User: The target is a DNA helicase, Holliday junction RuvA-type domain-containing protein from a Gammaproteobacteria bacterium, and the chain shown may be only one domain of it. The binder is an antibody Fv, a VH paired with a VL.

Target: MISRLQGKLLSRDAACVEVETSGGVVYEVEVPITVLQGLPSPGGSVELRTLQVVTESSIALYGFSSAHERLLFQRLLTATGVGAKLALAMMSTYSVERLARP
Starting VH and VL: VH: EVQLQESGPGLAKPSQTLSLTCSVTGSSITNDVWNWIRKFPGNKLEYMGYIAIYDFTQYNPSLKSQISITRDTSKNHYYLQLNSVTTEDTATYYCARADGGDLFFEVWGTGTTVTVSS VL: DIVLTQSPASLPVSLGQRATISCRASKSLSTASRIYFHWYQQKPGQPPKPLIYLISKLASGVPARFSGSGSGTDFTLNIHPVEEEDAATYYCQHFDGLVATFGGGTKLEIK

In silico complex, binder last:
């Protein structure tokens, strides 16, 4: 389970980023727009707290600037009718403080 | 079986506020994604916005200054309000339910036509 | 914002033939996660009917003669063999969790 990525930001396109680790492996990570706005220019160092989501048809990484934000994302996914994309939309629109309220 | 039905005035005058209701049976509106879509004369579809759990709303940027989507979970209704309408808001308005995982509009209402004219 | 361009706008086809409808996105929709790309069918006087979701999965009750495929910027709906009841307008859609976008529609007509 990939829980943290640390490396160099290679690219950013919309809400998707690429992070190259020191071993040369590049990971594609989806992030909330609020996290994207806090990232450096490509070439800069980045550390993300990640959640790996595995389905029969895909493996995806979702990235956050803190463990607290990752926990909030996990909690949103437990709500009925909330998938990963809707949860990212909520976190891109509302602050962590606002979403943490019931 | 989930059913959605739009209701509204049929006719509105320019500069008025258009108010529509989507009545939902067979499922609670507390969960999932509850959308408004309109179809213009000429058969173009325009996505308008949604309301979801925690009253989370998103609107088409082109409509953001005019639109409001709200819900009343006790009545199992959700609403569209469109301010300052013009003749270009003449359309058939649909409500639709999307699964929050797939974001696919799997159930649609029958539509209500609104004509905006002087 | 992503723009979806459907082609052709009108598609005449004979019964039993293959109909191919294209939808092109203004930028790549490729991602390691799901691509929320869908197709709807609409006949006059009716609401849109769910047809295909997540590029290639058939909605409930949709016959196997419908299929969807695509990646990146190019997505395709195929109907083979075309039957009389398939005369309709077809719309592609993408939904990024914030904004949905529809294609301009393709009207399938039976010759």
């Amino acid at each position: 389970m990939i829980s943290r990525l640390q490396g160099k930001l290679l690219s950013r396109d919309a809400a998707c980023v690429e992070v190259e680790t020191s071993g040369g492996v590049v990971y594609e990570v989806e992030v909330p727009i609020t996290v994207l706005q806090g990232l450096p220019s490509p070439g800069g160092s980045v550390e993300l707290r990640t959640l790996q989501v595995v389905t029969e048809s895909s493996i995806a990484l979702y990235g956050f600037s803190s463990a607290h934000e990752r926990l909030l994302f996990q909690r949103l996914l437990t709500a009925t009718g909330v998938g990963a994309k809707l949860a990212l939309a909520m976190m891109s629109t509302y602050s962590v403080e606002r979403l943490a309220r019931p | 079986e989930v059913q959605l039905q739009e209701s509204g005035p049929g006719l509105a005058k320019p500069s008025q506020t258009l108010s529509l209701t989507c009545s939902v049976t067979g499922s609670s509106i507390t969960n999932d994604v509850w959308n408004w879509i309109r179809k213009f004369p000429g058969n173009k579809l325009e996505y308008m916005g949604y309301i979801a759990i925690y009253d989370f709303t998103q609107y088409n940027p082109s409509l953001k200054s005019q639109i409001s989507i709200t819900r009343d979970t006790s009545k199992n209704h959700y609403y569209l309000q469109l301010n300052s309408v013009t003749t270009e808001d003449t359309a058939t308005y649909y409500c639709a339910r999307a699964d929050g995982g797939d974001l696919f509009f799997e159930v649609w209402g029958t539509g209500t036509t609104v004509t905006v004219s002087s | 914002d992503i723009v979806l361009t459907q082609s052709p706008a009108s598609l005449p086809v004979s019964l039993g033939q293959r109909a191919t409808i294209s939808c092109r996105a203004s930028k790549s929709l490729s991602t390691a996660s799901r691509i929320y790309f869908h197709w709807y069918q609409q006949k006059p006087g009716q609401p849109p009917k769910p047809l295909i979701y997540l590029i290639s999965k058939l909605a409930s009750g949709v016959p196997a003669r419908f299929s969807g495929s695509g990646s990146g910027t190019d997505f395709t709906l195929n109907i083979h063999p075309v039957e009389e009841e398939d005369a309709a307008t077809y719309y592609c859609q993408h939904f990024d969790g914030l904004v949905a976008t529809f294609g301009g529609g393709t009207k399938l007509e039976i010759k």

Where does the antibody sit?

Expert: Residues are numbered sequentially along each chain. The modelled site has three parts: a largely apolar helix face (target L86, A89, M90, T93, with Y94 beside it), a loop from T80 to G83, and a strand carrying the acids E28 and E30. VH covers the helix and loop, while VL reaches the acids and also touches K85 and A89. Everything here, structures and outcomes alike, is a structure model's prediction that no experiment has checked.

User: The first round pairs VH Y54M with VL S30H. Are these swaps tolerated without loss of affinity?

Expert: Y54, in CDR-H2, lies only loosely against target L76 and A79, and S30, in CDR-L1, just grazes E28. Yes, and predicted affinity even improves, so both swaps are carried forward. M54 now rests against M90 and L99, and H30 hydrogen-bonds to E28, although VL T31 and A32 give up hydrogen bonds to E30 and E28. A flexible apolar side chain probably suits the M90 region, but the pair can't be separated.

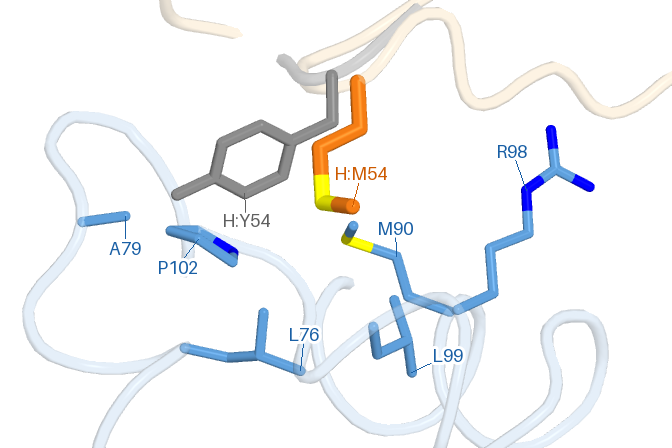
VH Y54M near target M90 and L99, with the old side chain in gray, the new one in orange and target residues in blue. Dashes in these pictures mark polar contacts in a single prediction; the discussion ignores those that don't recur across predictions.

User: Next come VH D55V and VL H30E. How does this variant stack up against the running best on binding?

Expert: D55 has only slight contact with target Y94, while H30 holds the hydrogen bond to E28. The variant is predicted to fall behind, so the running best stays. V55 makes a backbone hydrogen bond to Y94, and T31 and A32 recover theirs to E30 and E28, but E30 of VL has no steady partner. An acid facing the target's own acids is a likely handicap, though D55V may share the blame.

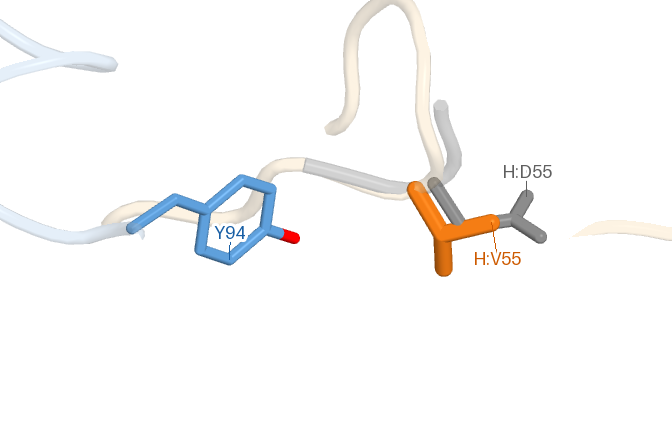
VH D55V beside target Y94.

User: Would VH F56W with VL L98F be a gain or a loss for binding to the target?

Expert: F56 is the centre of the CDR-H2 contact, lying against target L86, A89, M90, T93 and Y94. L98, in CDR-L3, touches A89. The prediction is a large loss, and neither swap is kept. The model no longer places the antibody with confidence, so no new contacts can be read. W is bulkier than F and may overfill the helix patch, but the round doesn't isolate it.

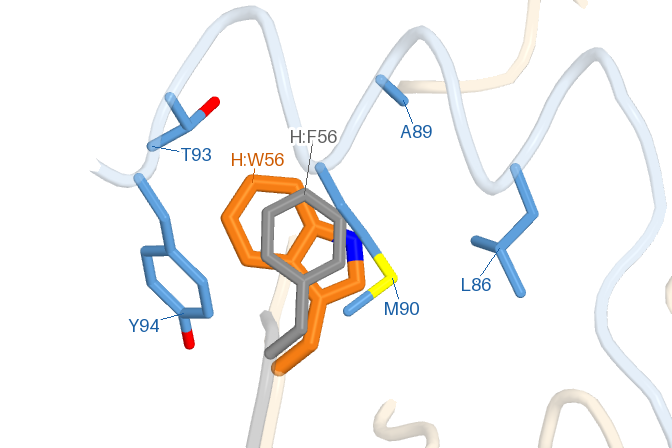
VH F56W at the helix patch of target L86, A89, M90, T93 and Y94.

User: Now VH G100E and VL L98V. Are they tolerated without loss of affinity?

Expert: G100, in CDR-H3, pairs backbone to backbone with target G83, and L98 again touches A89. No, a large loss of affinity is predicted, and the running best is unchanged. The pose becomes too uncertain to interpret. Putting a charged side chain where glycine had none could disturb the tight approach to the loop, though L98V came along with it.

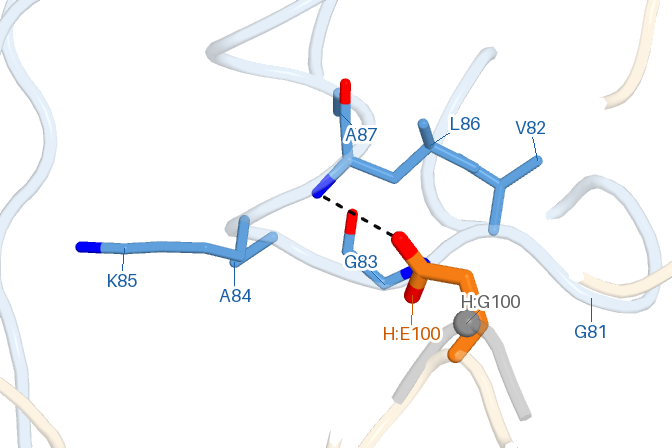
VH G100E at the target loop around G81, V82 and G83.

User: The next round trims two CDR-H2 side chains, VH I53V and T57S. How does it compare with the running best on binding?

Expert: I53 packs against target V82 and M90, and T57 lightly touches Y94. The variant is predicted to be behind, so I53 and T57 stay. The listed contacts are the same as before. Each swap removes a little apolar bulk, which may loosen the fit, but the contacts themselves don't show why, or which swap matters.

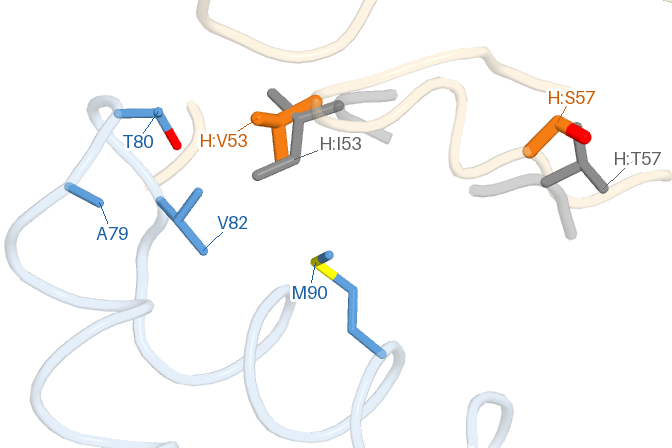
VH I53V and T57S near target V82 and M90.

User: Would VH F56R, on its own, be a gain or a loss?

Expert: The old ring covers L86, A89, M90, T93 and Y94 of the target. A large loss is predicted, and F56 remains. This time a single swap is responsible, and the model can't settle on a binding pose. A positive charge is probably a poor replacement for an apolar ring on a mostly apolar patch.

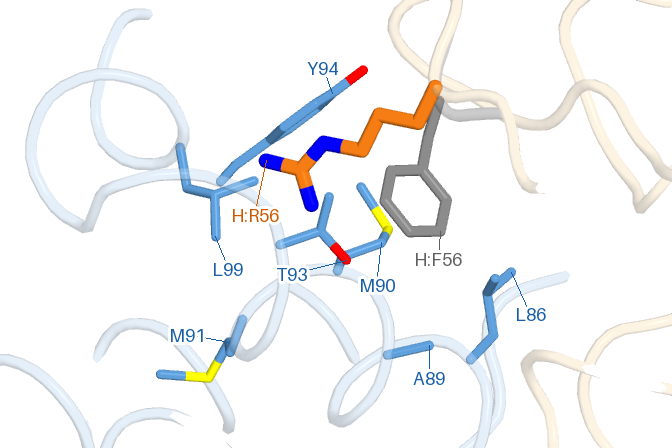
VH F56R laid onto the earlier design's pose, near target L86, A89, M90 and Y94.

User: Then VH L103F with VL L98Y. Tolerated without loss of affinity?

Expert: L103, in CDR-H3, sits against target K85, and L98 against A89. Yes, the pair is tolerated, with predicted affinity about unchanged, but with no advantage it isn't carried forward. F103 shifts to L86, while Y98 touches I33 and A89 and hydrogen-bonds to S92. The added contacts bring no predicted benefit, perhaps because they only replace what the leucines already supplied.

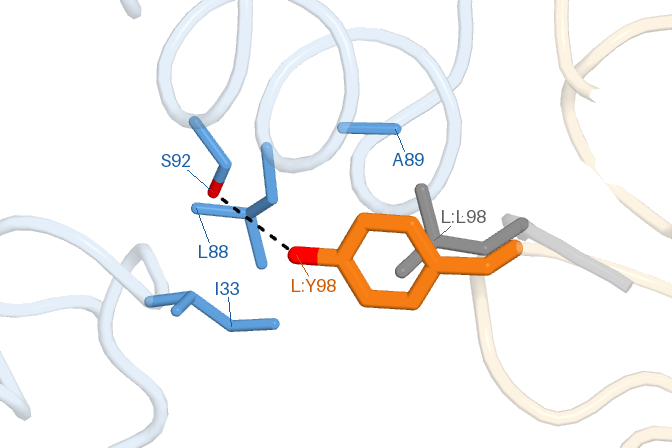
VL L98Y near target I33, A89 and S92.

User: How does VH M54W with VL G97E stack up against the running best?

Expert: M54 packs on target M90 and L99, and G97, in CDR-L3, lies lightly against K85 and A89. It is predicted to be far behind, and the running best stands. No trustworthy pose emerges. W is larger and stiffer than M and may not fit the same space, but G97E could equally be at fault.

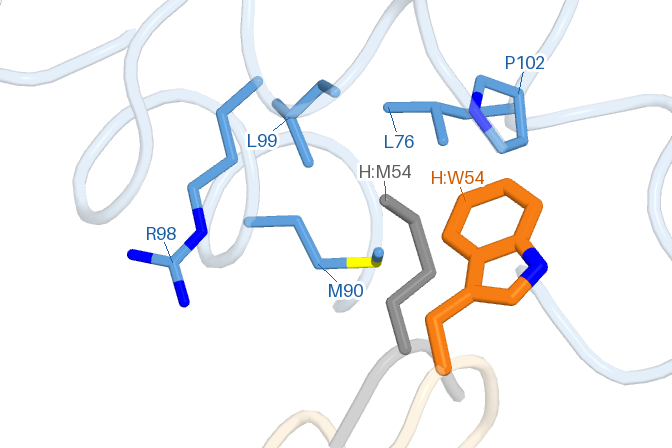
VH M54W near target M90, R98 and L99.

User: Would VH Y50F with F56I be a gain or a loss for binding?

Expert: Y50 rests on target L86, next to the broad F56 contact with L86, A89, M90, T93 and Y94. A large loss is predicted, and both original residues stay. The antibody's placement is again unclear. Y50F removes a hydroxyl and F56I a ring, yet both new side chains are apolar, so simple chemistry doesn't say which one hurts.

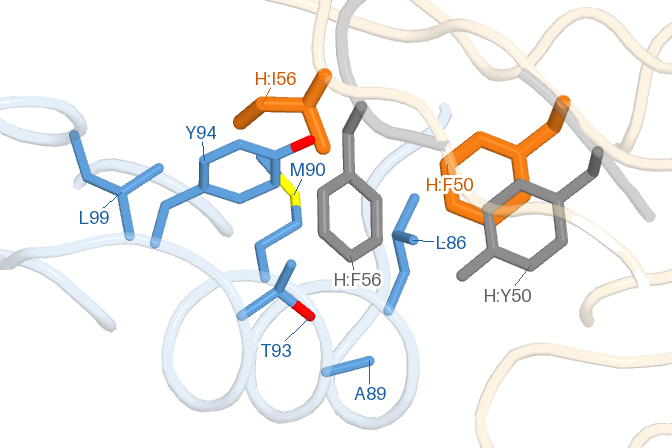
VH Y50F and F56I near target L86, M90 and Y94.

User: Is VL S33R, facing the acids, tolerated without loss of affinity?

Expert: S33, in CDR-L1, hydrogen-bonds to target E30. No, some affinity is predicted to be lost, and S33 stays. That is striking, because R33 forms salt bridges with both E28 and E30. A32 loses its packing on E28, but other contacts appear in VH, so the contacts don't explain the result. Matching charge is evidently not enough here.

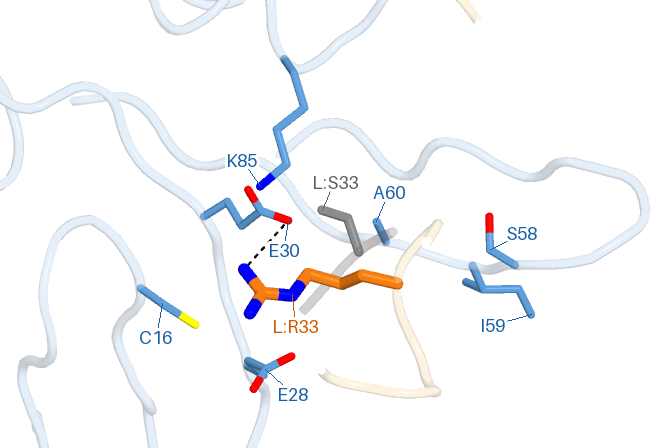
VL S33R near target E28 and E30.

User: How does VH G101H compare with the running best on binding?

Expert: G101, in CDR-H3, only brushes target G83. The variant is predicted to be ahead, and H101 joins the running best. Its side chain now packs on G83. The likely reason is that a ring offers surface to a glycine loop that has no side chains of its own there.

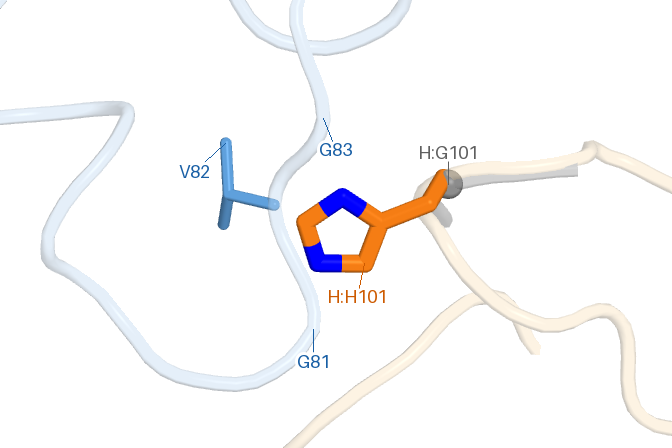
VH G101H at target G81, V82 and G83.

User: Would VH Y50F with G100D be a gain or a loss?

Expert: Y50 packs on target L86, and G100 has its backbone pairing with G83. A large loss is predicted, so neither is adopted. F50 keeps its contact with L86, but D100 rests on V82 and the pairing with G83 is gone. An acid against an apolar valine is a plausible weakness, though Y50F isn't cleared.

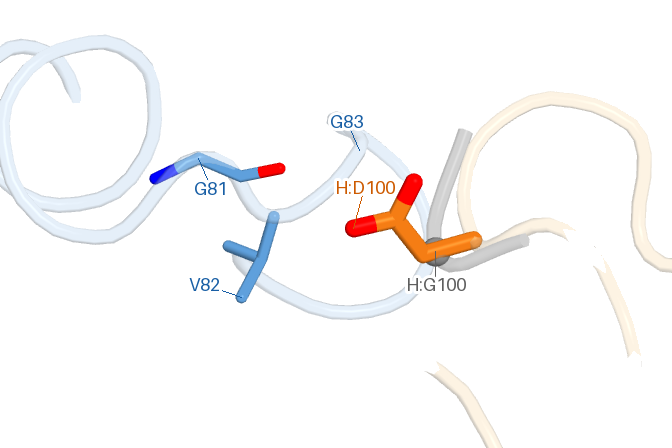
VH G100D near target V82 and G83.

User: And VH H101D, alone: tolerated without loss of affinity?

Expert: H101 packs on target G83. No, a large loss of affinity is predicted, and H101 stays. The model gives no dependable pose. D replaces the ring with a smaller, negatively charged group, which probably can't cover the glycine loop as well.

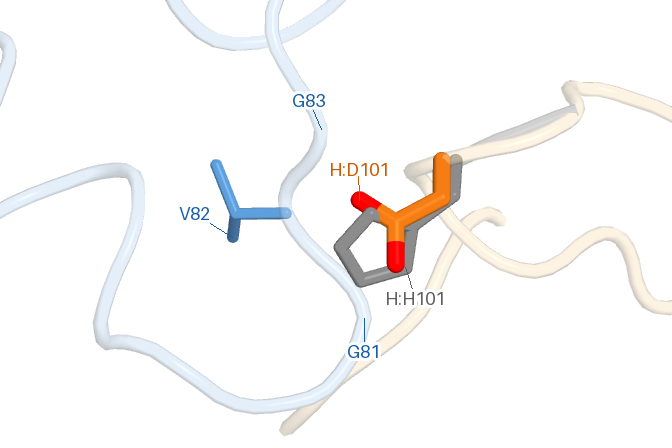
VH H101D at target G81, V82 and G83.

User: How does VL Y36R stack up against the running best?

Expert: Y36, in CDR-L1, packs on target K85. The variant is predicted to be far behind, so Y36 remains. R36 still touches K85, but now two positive charges sit close together, which likely repel. VH G100 also trades its pairing with G83 for one with G81, and L103 leaves K85.

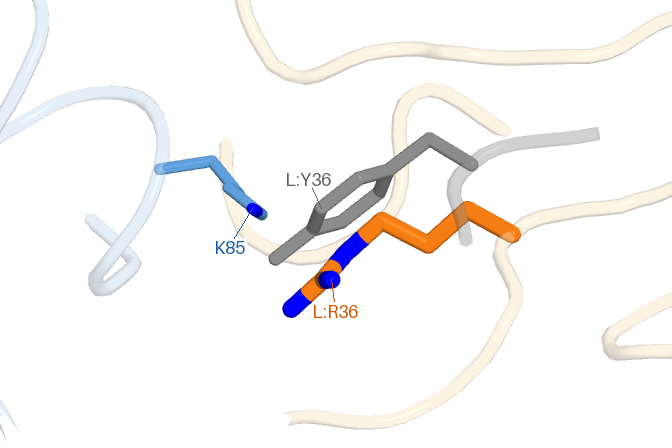
VL Y36R next to target K85.

User: Would VH N31S with F56I be a gain or a loss?

Expert: N31, in CDR-H1, packs on target T80, and F56 still spans L86, A89, M90, T93 and Y94. A gain is predicted, and both swaps are carried forward. S31 keeps T80, and I56 packs on M90, Y94 and L99. T57 now hydrogen-bonds to Y94 through both backbone and side chain, and the M54 backbone bonds to R98. The smaller I56 may let CDR-H2 settle closer, but N31S isn't separated from it.

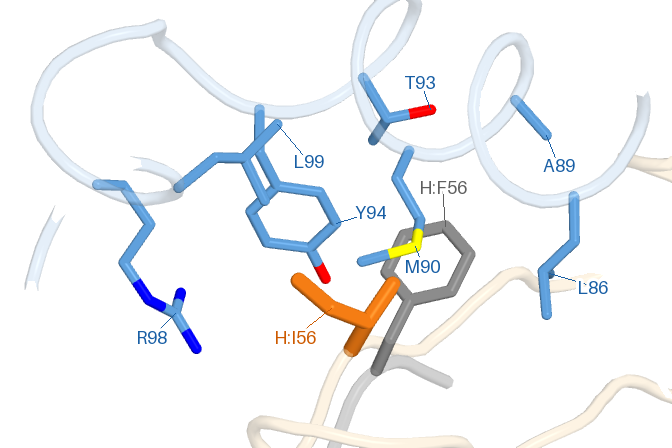
VH F56I near target M90, Y94 and L99.

User: So which design is best overall?

Expert: The one from that round, carrying VH N31S, Y54M, F56I and G101H plus VL S30H. It is predicted to be far better than the start, with a confidently modelled interface.

Final VH and VL: VH: EVQLQESGPGLAKPSQTLSLTCSVTGSSITSDVWNWIRKFPGNKLEYMGYIAIMDITQYNPSLKSQISITRDTSKNHYYLQLNSVTTEDTATYYCARADGHDLFFEVWGTGTTVTVSS VL: DIVLTQSPASLPVSLGQRATISCRASKSLHTASRIYFHWYQQKPGQPPKPLIYLISKLASGVPARFSGSGSGTDFTLNIHPVEEEDAATYYCQHFDGLVATFGGGTKLEIK

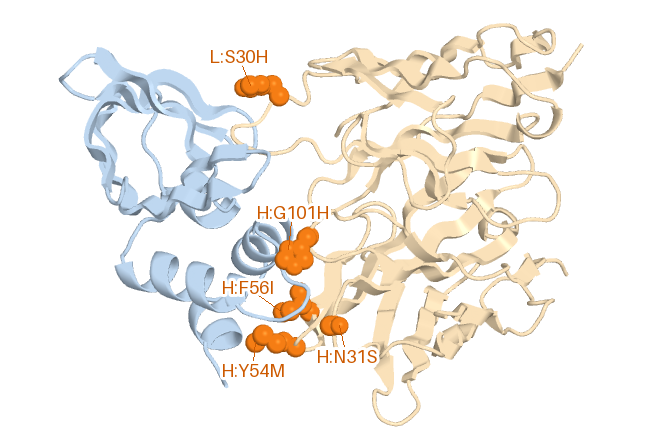
The whole final complex, with the target in pale blue, the binder in pale orange and the changed side chains as orange spheres.

User: What does this target want from a binder?

Expert: On the helix, the predictions favor apolar CDR-H2 side chains of the right size: I53 on V82 and M90, M54 on L99, and I56 on M90, Y94 and L99. Avoid R at 56, which fails alone. W at 54 or 56 also looks risky, though it was only seen alongside other swaps. I56 does well with Y50 in place and badly with F50, so keep Y50, whose replacement was never tested alone.

At the T80 to G83 loop, keep G100, since both acids tried there came with large predicted losses, albeit in pairs. Give position 101 a ring such as H, and not D.

On the VL side, polar, uncharged S33 suits E30 better than R does, despite R's salt bridges. H30 can hydrogen-bond to E28, while an acid there is a doubtful choice. Y36 should cover K85 without adding positive charge. L98 and L103 have some freedom, as their joint change to aromatics is predicted to be roughly neutral.

The wider lesson is that more contacts don't guarantee a better prediction: fit and charge have to work together.